# Shaping a minibinder against a DUF3037 protein

The target is a DUF3037 domain-containing protein from Bacteroidota. The site is built around two of its strands, with neighbouring loops and helices, and combines a small nonpolar surface with several lysines and arginines.

Target sequence: MQELKIYEYAVIRLVPKVEREEFFNIGLVMFSKREKYIRVEFHLCPNKFQLMHSKLDYDDVQKNLENFRHVAHGDKAGGEIATFDIPERFRWLTAVRSSVVQTSRPHPGKTRDLDGTFERLFEELVK

The starting binder, 89 residues long: MSEVLLLLSFAYEDPEEAEEVAEEFRAQARDPGASWLFPEDDYKLHSDDGDDEEENFEAAIMFFLNVAEDYPELAPVAERVIRRLRELL

In silico complex, binder last:
Amino acid sequence: MQELKIYEYAVIRLVPKVEREEFFNIGLVMFSKREKYIRVEFHLCPNKFQLMHSKLDYDDVQKNLENFRHVAHGDKAGGEIATFDIPERFRWLTAVRSSVVQTSRPHPGKTRDLDGTFERLFEELVK
Amino acid sequence: MSEVLLLLSFAYEDPEEAEEVAEEFRAQARDPGASWLFPEDDYKLHSDDGDDEEENFEAAIMFFLNVAEDYPELAPVAERVIRRLRELL
Repeated sequence: MQELKIYEYAVIRLVPKVEREEFFNIGLVMFSKREKYIRVEFHLCPNKFQLMHSKLDYDDVQKNLENFRHVAHGDKAGGEIATFDIPERFRWLTAVRSSVVQTSRPHPGKTRDLDGTFERLFEELVK
Repeated sequence: MSEVLLLLSFAYEDPEEAEEVAEEFRAQARDPGASWLFPEDDYKLHSDDGDDEEENFEAAIMFFLNVAEDYPELAPVAERVIRRLRELL
């Protein structure tokens, strides 16, 4: 039987205009400190984006999502933040801020299969 | 009023005692990064396999260990909760 693990997840949101209090779920980030685990996936198709009727540029949003992934995974392209330890990167990514890419607050969970849980949450909350 | 009340309820059967400990966390908190400790209506401990009491205790211990490591100002309260959970396990 696999070892019990704990994790935190947050839903990644596109917020075209903060004052309208509208957002769309476009991805998931998941973190487990003990397992040294962090994973990010996105789902933002052109049709979903077009329905938002925003002034945002789709390619600029995609570049922001790529940077989010670079920070999460610790890639050189993610700059200085990407050099921090995984917990610090997760807290930075999920911090409250005024931007078009935000997250929900982190939510805790337990599992014996981090990737399986990630894929289930992604299917339920994002797709 | 605190979603952390679920995790604390594993350690403290008396709801008033659990709430007092939750208020202690709020009073000592300096960093909003511990936001999962503060009230939200839909907060719960997510699980794929249903509710196993022993697993819930183990998970709660691991979460409070992380709190103690990441937020030193909360460590005294977190360590007290951990000790209680270990006595019940």

The structures and effects described here are computed predictions that no measurement has verified.

At the start, the binder's loop around His46 runs along the target's Pro108 to Lys110, while its third helix lies across target Leu4, Ile6 and Lys33. Each mutant is made from the best binder so far, called the template, and compared with it. All substitutions are in the binder.

## The long loop and the third helix

W36I may make the binder more potent at binding than the starting template. Trp36 only grazes the target's Glu8 and Pro106, and Ile36 has no lasting contact in this mutant. The contacts don't explain the gain, though a large ring with so little to rest on may be dispensable. W36I is carried forward.

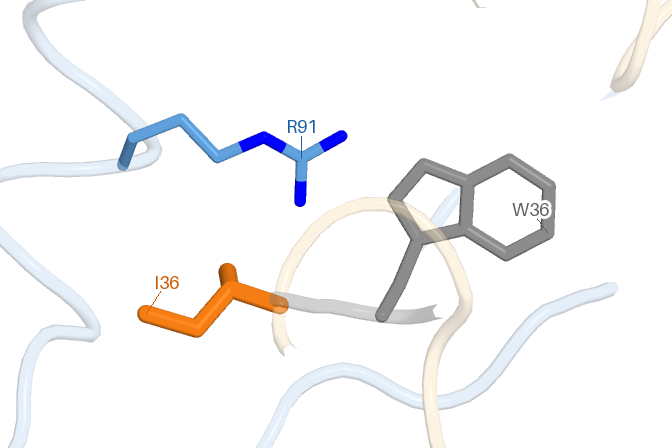
W36I near target Arg91, with the old binder laid onto the new pose, the old side chain in gray, the new one in orange and the target residue in blue. Here and below, any dashes link polar atoms that lie close in one sampled model; a bond that most other predictions lack is treated as absent in the text.

Compared with the template, the binder carrying P39G shows a large predicted loss of affinity. Pro39, in the loop, brushes the target's Arg105, whereas glycine makes no stable contact. The binder shifts, gaining contacts around target Arg105 but losing the backbone hydrogen bond from its His46 to target Pro108. Proline's stiffness probably helps hold the loop in register.

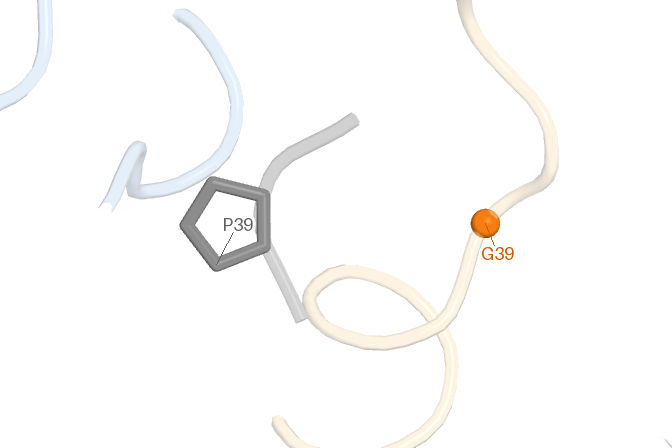
P39G, with the old binder laid onto the new pose and no target residue close enough to draw.

Following F63L, the complex is predicted to be far less stable. Phe63 projects from the third helix onto the target's Ile6, Glu8 and Pro108, and with leucine there the binder cannot be placed reliably. Leucine is still hydrophobic, so the position seems to need the breadth of a large ring as well.

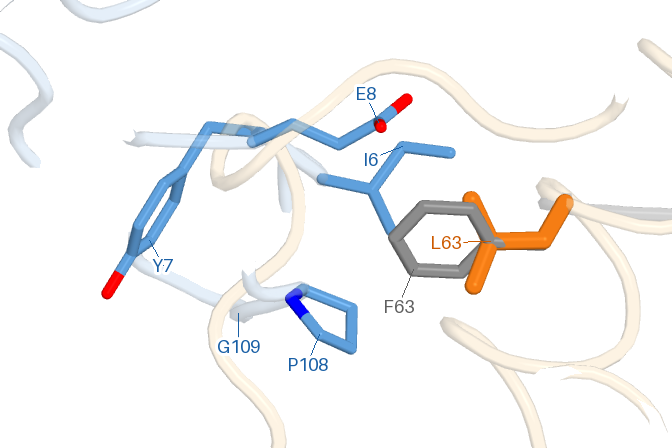
F63L laid onto the template's pose, with target Ile6, Tyr7, Glu8, Pro108 and Gly109.

N66D may leave the binder less potent than the template. Asn66, on the third helix, rests against the target's Lys33. Aspartate keeps that contact and adds a salt bridge to target Arg34, while binder Met62 trades target Leu4 for Arg34. The new charge pair may not repay that rearrangement and the cost of stripping water from a carboxylate.

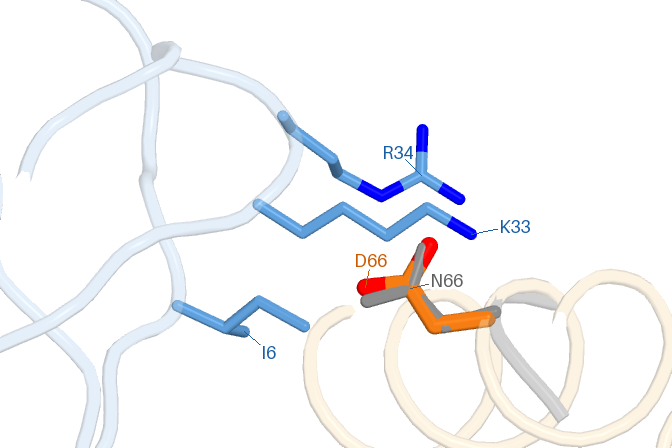
N66D with target Ile6, Lys33 and Arg34.

## The target's strands and flanking Lys33

Relative to the template, the E3F mutant shows a computed gain in affinity. Glu3, on the first helix, has no persistent partner, but phenylalanine settles against the target's Glu8 and Pro108. Aromatic rings pack well on proline, and removing a negative charge near Glu8 may also help. The template now carries W36I and E3F.

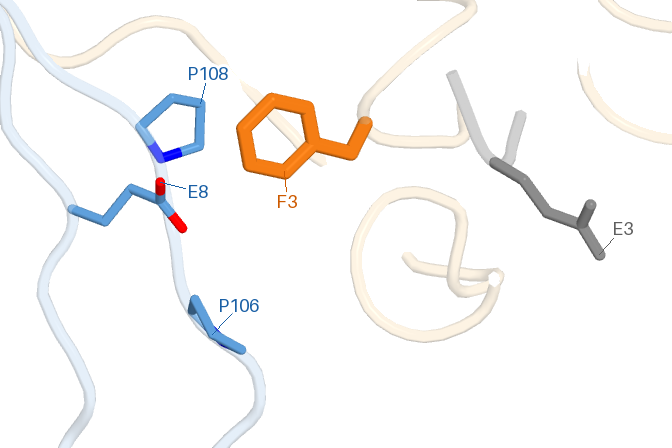
E3F with target Glu8, Pro106 and Pro108, the old binder laid onto the new pose.

After S47W, the modelled complex is much less stable. Ser47, in the loop, hydrogen-bonds to the target's Lys110. Tryptophan lies against target Gly109 and Lys110 without that bond, while binder Leu45 loses both residues and binder His46 loses its backbone bond to target Pro108. The bulky ring appears to pry the loop off the strand.

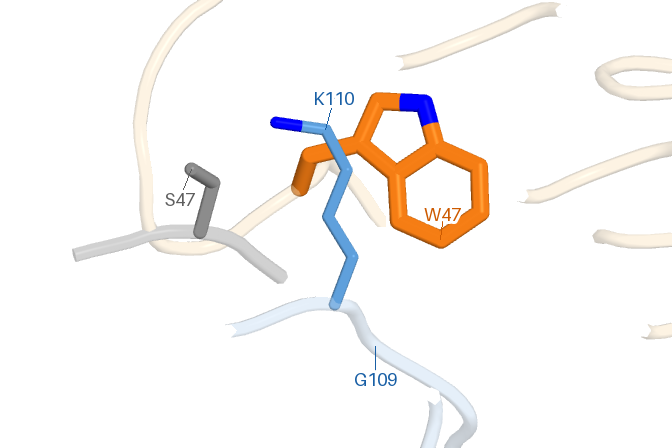
S47W with target Gly109 and Lys110.

D70P may render the binder far less potent than the template. Asp70 forms a salt bridge with the target's Lys33, and the mutant has no dependable bound arrangement. Proline removes the charge and cannot donate a backbone hydrogen bond within the third helix, so either effect could be responsible.

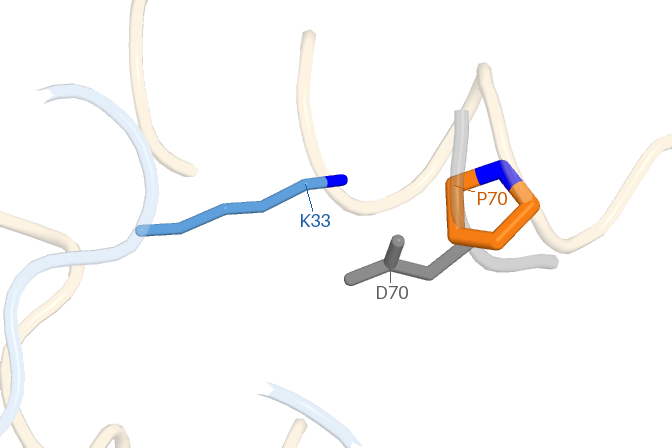
D70P laid onto the template's pose, beside target Lys33.

Against the template, the binder carrying both N56D and F63W shows essentially no change in predicted affinity. On the third helix, Asp56 turns a glancing contact with the target's Lys110 into a salt bridge, and Trp63 keeps target Ile6 and Pro108 while adding Tyr7 and Gly109. Binder Asn66 gains a hydrogen bond to target Arg34, but binder Ser47 loses its own to Lys110. Gains and losses may cancel, and neither substitution is kept.

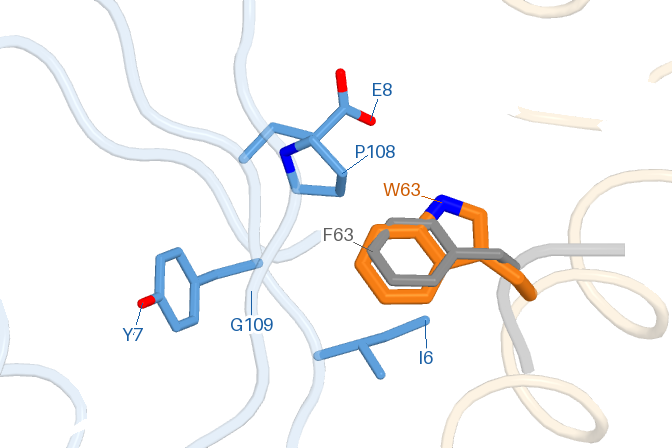
F63W with target Ile6, Tyr7, Glu8, Pro108 and Gly109.

With E69W, the complex is expected to be much less stable. Glu69, on the third helix, is the other acid paired with the target's Lys33, and no convincing placement emerges for the mutant. A large neutral ring is probably a poor replacement for a charge pair at this polar edge.

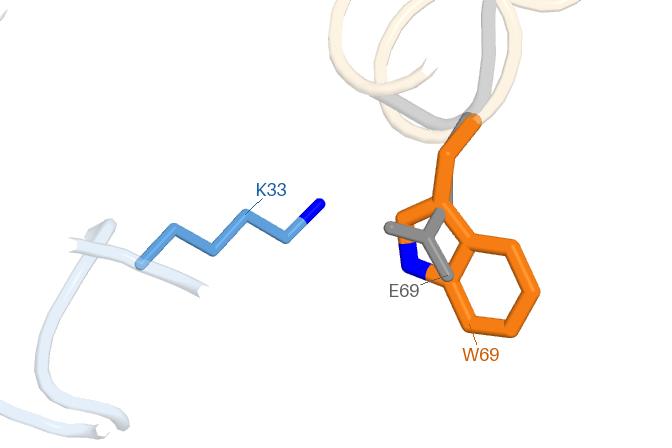
E69W laid onto the template's pose, beside target Lys33.

## Around the target's Ile6 and Lys110

G50P and M62Q together may make the binder far less potent than the template. Gly50, in the loop, lightly touches the target's Lys110, and Met62, on the third helix, covers target Leu4, Ile6 and Arg34. Neither replacement holds a contact, and binder Asp48 stops packing against target Thr117. A constrained loop, lost hydrophobic cover or both could account for this.

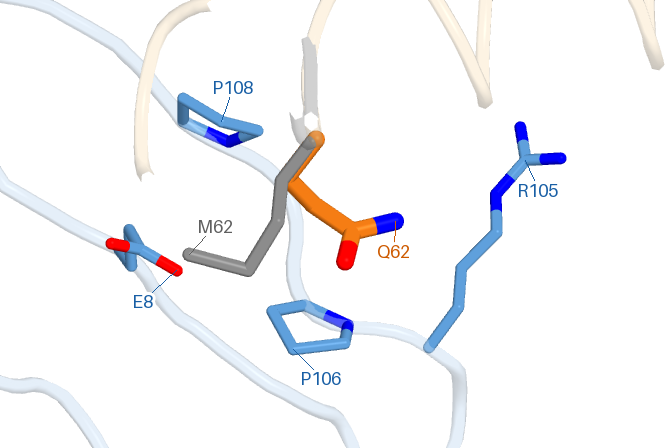
M62Q with target Glu8, Arg105, Pro106 and Pro108, the old binder laid onto the new pose.

In comparison to the template, the N56S mutant shows a predicted loss of affinity. Asparagine and serine both merely skim the target's Lys110 from the third helix, so the contacts leave this result unexplained.

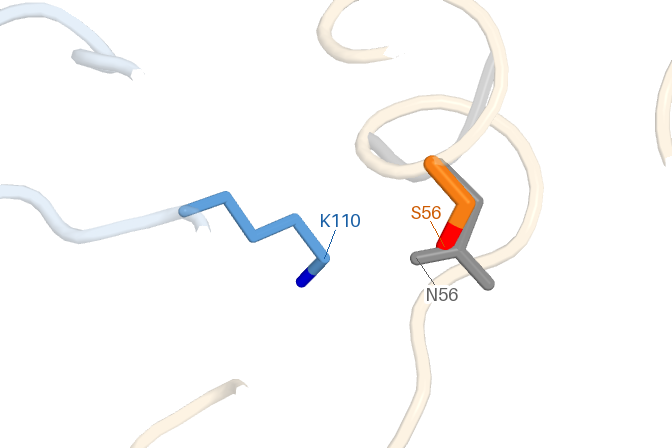
N56S beside target Lys110.

Following N56W and A59V, the computed complex is far less stable. Trp56 now leans on the target's Lys110, and Val59 reaches target Leu4 and Ile6 in addition to the Lys110 that alanine touches. However, binder Leu45 loses its hold on target Pro108, Gly109 and Lys110. Extra bulk on the helix plausibly displaces the loop, although the two substitutions cannot be separated.

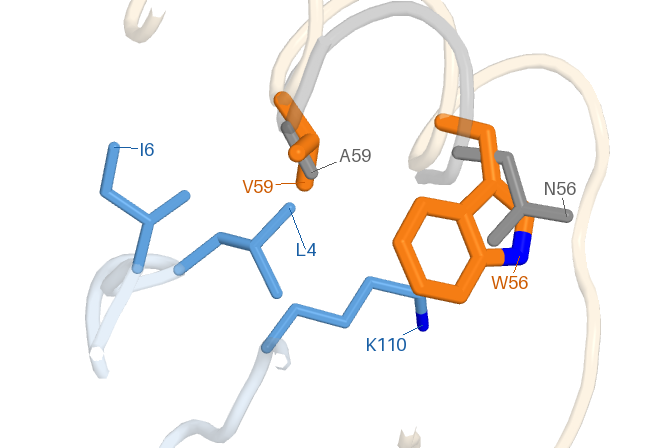
A59V and N56W with target Leu4, Ile6 and Lys110.

F3I combined with F63H may leave the binder much less potent than the template. Both phenylalanines sit against the target's Pro108, and neither replacement does: Ile3 just reaches target Pro106, and His63 only brushes target Ile6 and Glu8. Smaller side chains, one of them polar, seem unable to cover this patch, which fits the result for F63L.

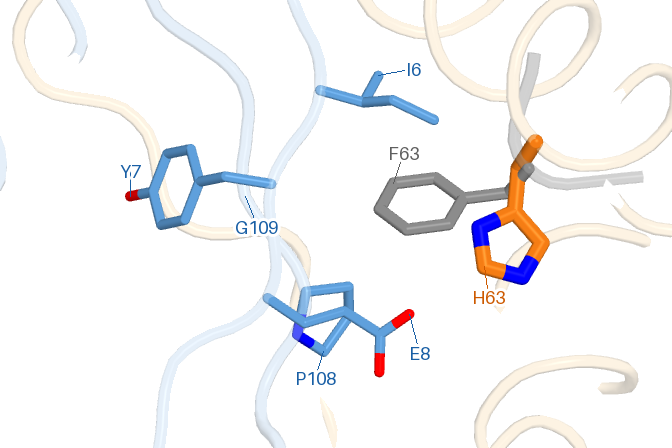
F63H with target Ile6, Tyr7, Glu8, Pro108 and Gly109.

## The binder's acids facing Arg120 and Arg112

Compared with the template, the binder carrying D48Y shows a steep drop in modelled affinity. Asp48, in the loop, hydrogen-bonds to the target's Thr117 and forms a salt bridge with its Arg120. The tyrosine mutant finds no well-defined binding position, probably because the ring is both uncharged and too large for this spot.

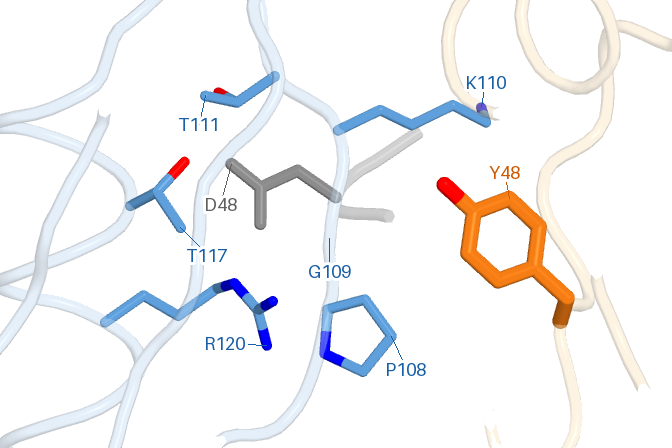
D48Y laid onto the template's pose, with target residues including Lys110, Thr117 and Arg120.

After D48E, the complex is predicted to be less stable, a milder loss than with tyrosine. Glutamate keeps the hydrogen bond to target Thr117 and the salt bridge to target Arg120, but its packing moves from the threonine to the arginine. This suggests that charge does part of the work and aspartate's shorter reach gives the better fit.

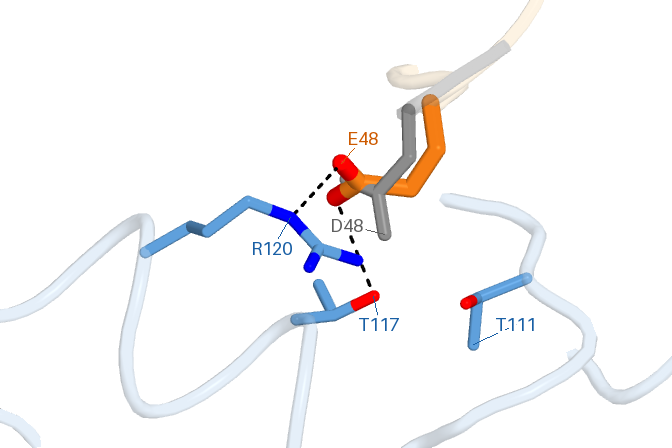
D48E with target Thr111, Thr117 and Arg120.

E55L may render the binder far less potent than the template. From the third helix, Glu55 pairs with the target's Lys110 and Arg112 and lies against its Leu4. Leucine maintains none of this, the binder moves, and its Leu45 loses Lys110. The two salt bridges probably help position the helix.

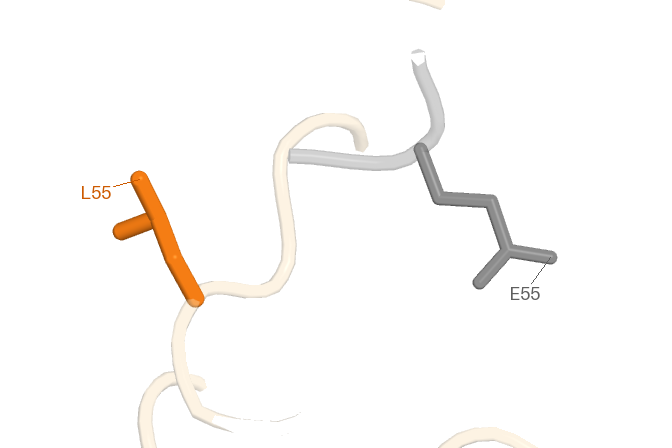
E55L, with the old binder laid onto the new pose and no target residue near enough to draw.

## The helical face and its edge

Relative to the template, the mutant with L6W and M62Q shows a large computed loss of affinity. Leu6, on the first helix, is in marginal contact with target Pro108, whereas Trp6 meets target Lys110. Gln62 keeps target Arg34 but gives up Leu4 and Ile6. The binder repositions, and its Leu45 leaves target Pro108 and Gly109. Both mutants containing M62Q fare badly, but neither isolates it.

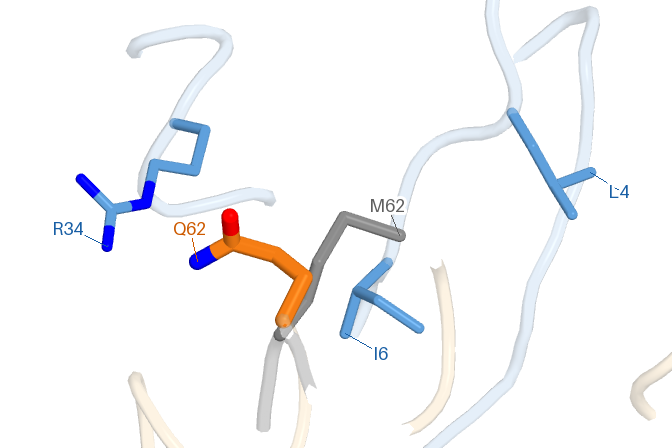
M62Q with target Leu4, Ile6 and Arg34.

Following A59R, the complex is expected to be far less stable. Ala59 fits against the target's Lys110, and the arginine mutant yields no trustworthy bound structure. A long, positive side chain probably both crowds the interface and repels the lysine.

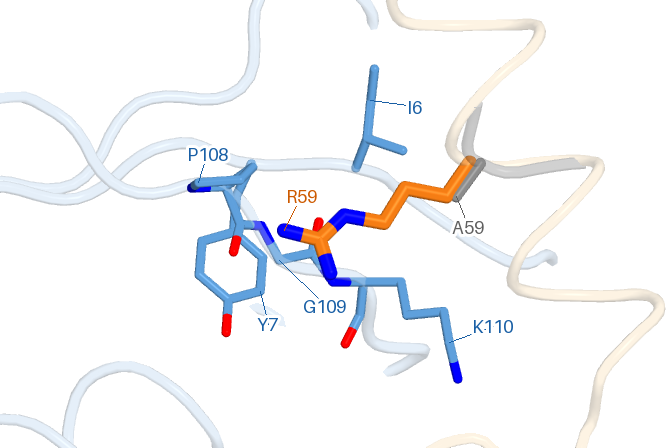
A59R laid onto the template's pose, with target Ile6, Tyr7, Pro108, Gly109 and Lys110.

D41G together with L65E may make the binder more potent than the template. In the loop, Asp41 has no regular partner, while Gly41 grazes the target's Arg105. On the third helix, Glu65 replaces leucine's faint contact with target Arg34 by a salt bridge. Binder Tyr43 loses its packing on target Pro108. The charge pair is a plausible contributor, but so is altered loop flexibility, and neither substitution is tested alone. Both are kept.

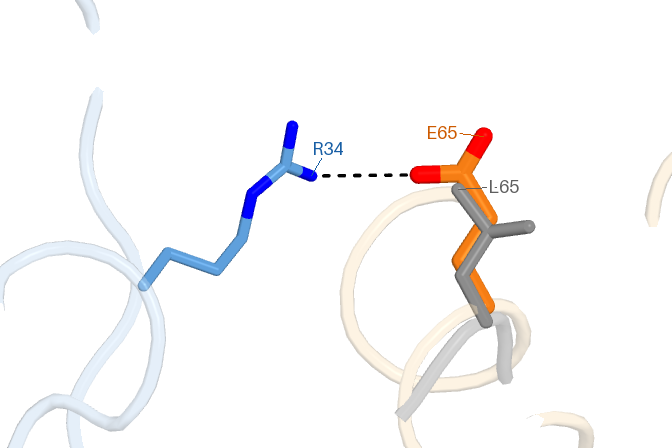
L65E beside target Arg34.

## What this target wants from a binder

The best design carries E3F, W36I, D41G and L65E. It is predicted to bind far better than the start, with a confidently modelled interface.

Its sequence: MSFVLLLLSFAYEDPEEAEEVAEEFRAQARDPGASILFPEGDYKLHSDDGDDEEENFEAAIMFFENVAEDYPELAPVAERVIRRLRELL

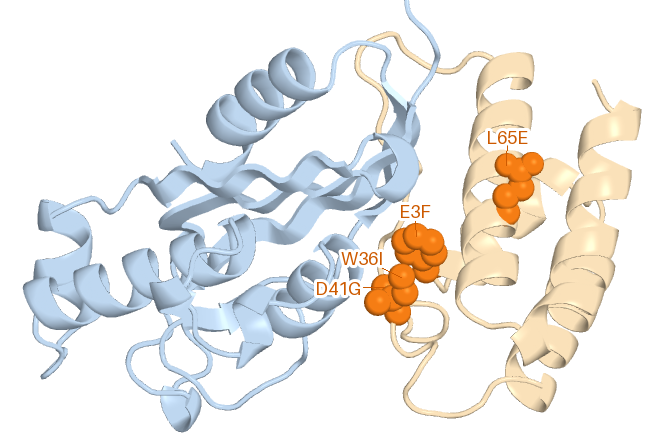
The whole final complex, with the target in pale blue, the binder in pale orange and the side chains that differ from the start as orange spheres.

The predictions favor a binder loop that pairs with the target's strand, with His46 making backbone hydrogen bonds to target Pro108 and Lys110, Leu45 packed alongside and a small polar residue at 47. Beside it, they favor large aromatic rings at binder positions 3 and 63 over target Pro108, and probably a hydrophobic residue such as Met62 over target Leu4 and Ile6. Earlier in the loop, isoleucine is preferred to tryptophan at 36, and proline to glycine at 39.

Around that core, the predictions favor acids matched to the target's basic residues: a short Asp48 for Arg120, Glu55 for Lys110 and Arg112, and Glu69 and Asp70 for Lys33. Binder Glu65, introduced with Gly41, pairs with target Arg34, though an aspartate reaching the same arginine from position 66 is disfavored.

The changes to avoid are replacing those acids with uncharged residues, shrinking the aromatic core, and adding bulk at binder position 47 or bulk and positive charge at 59. Whatever contacts they add, the mutants that loosen Leu45 from the target's strand are all predicted to bind much more weakly.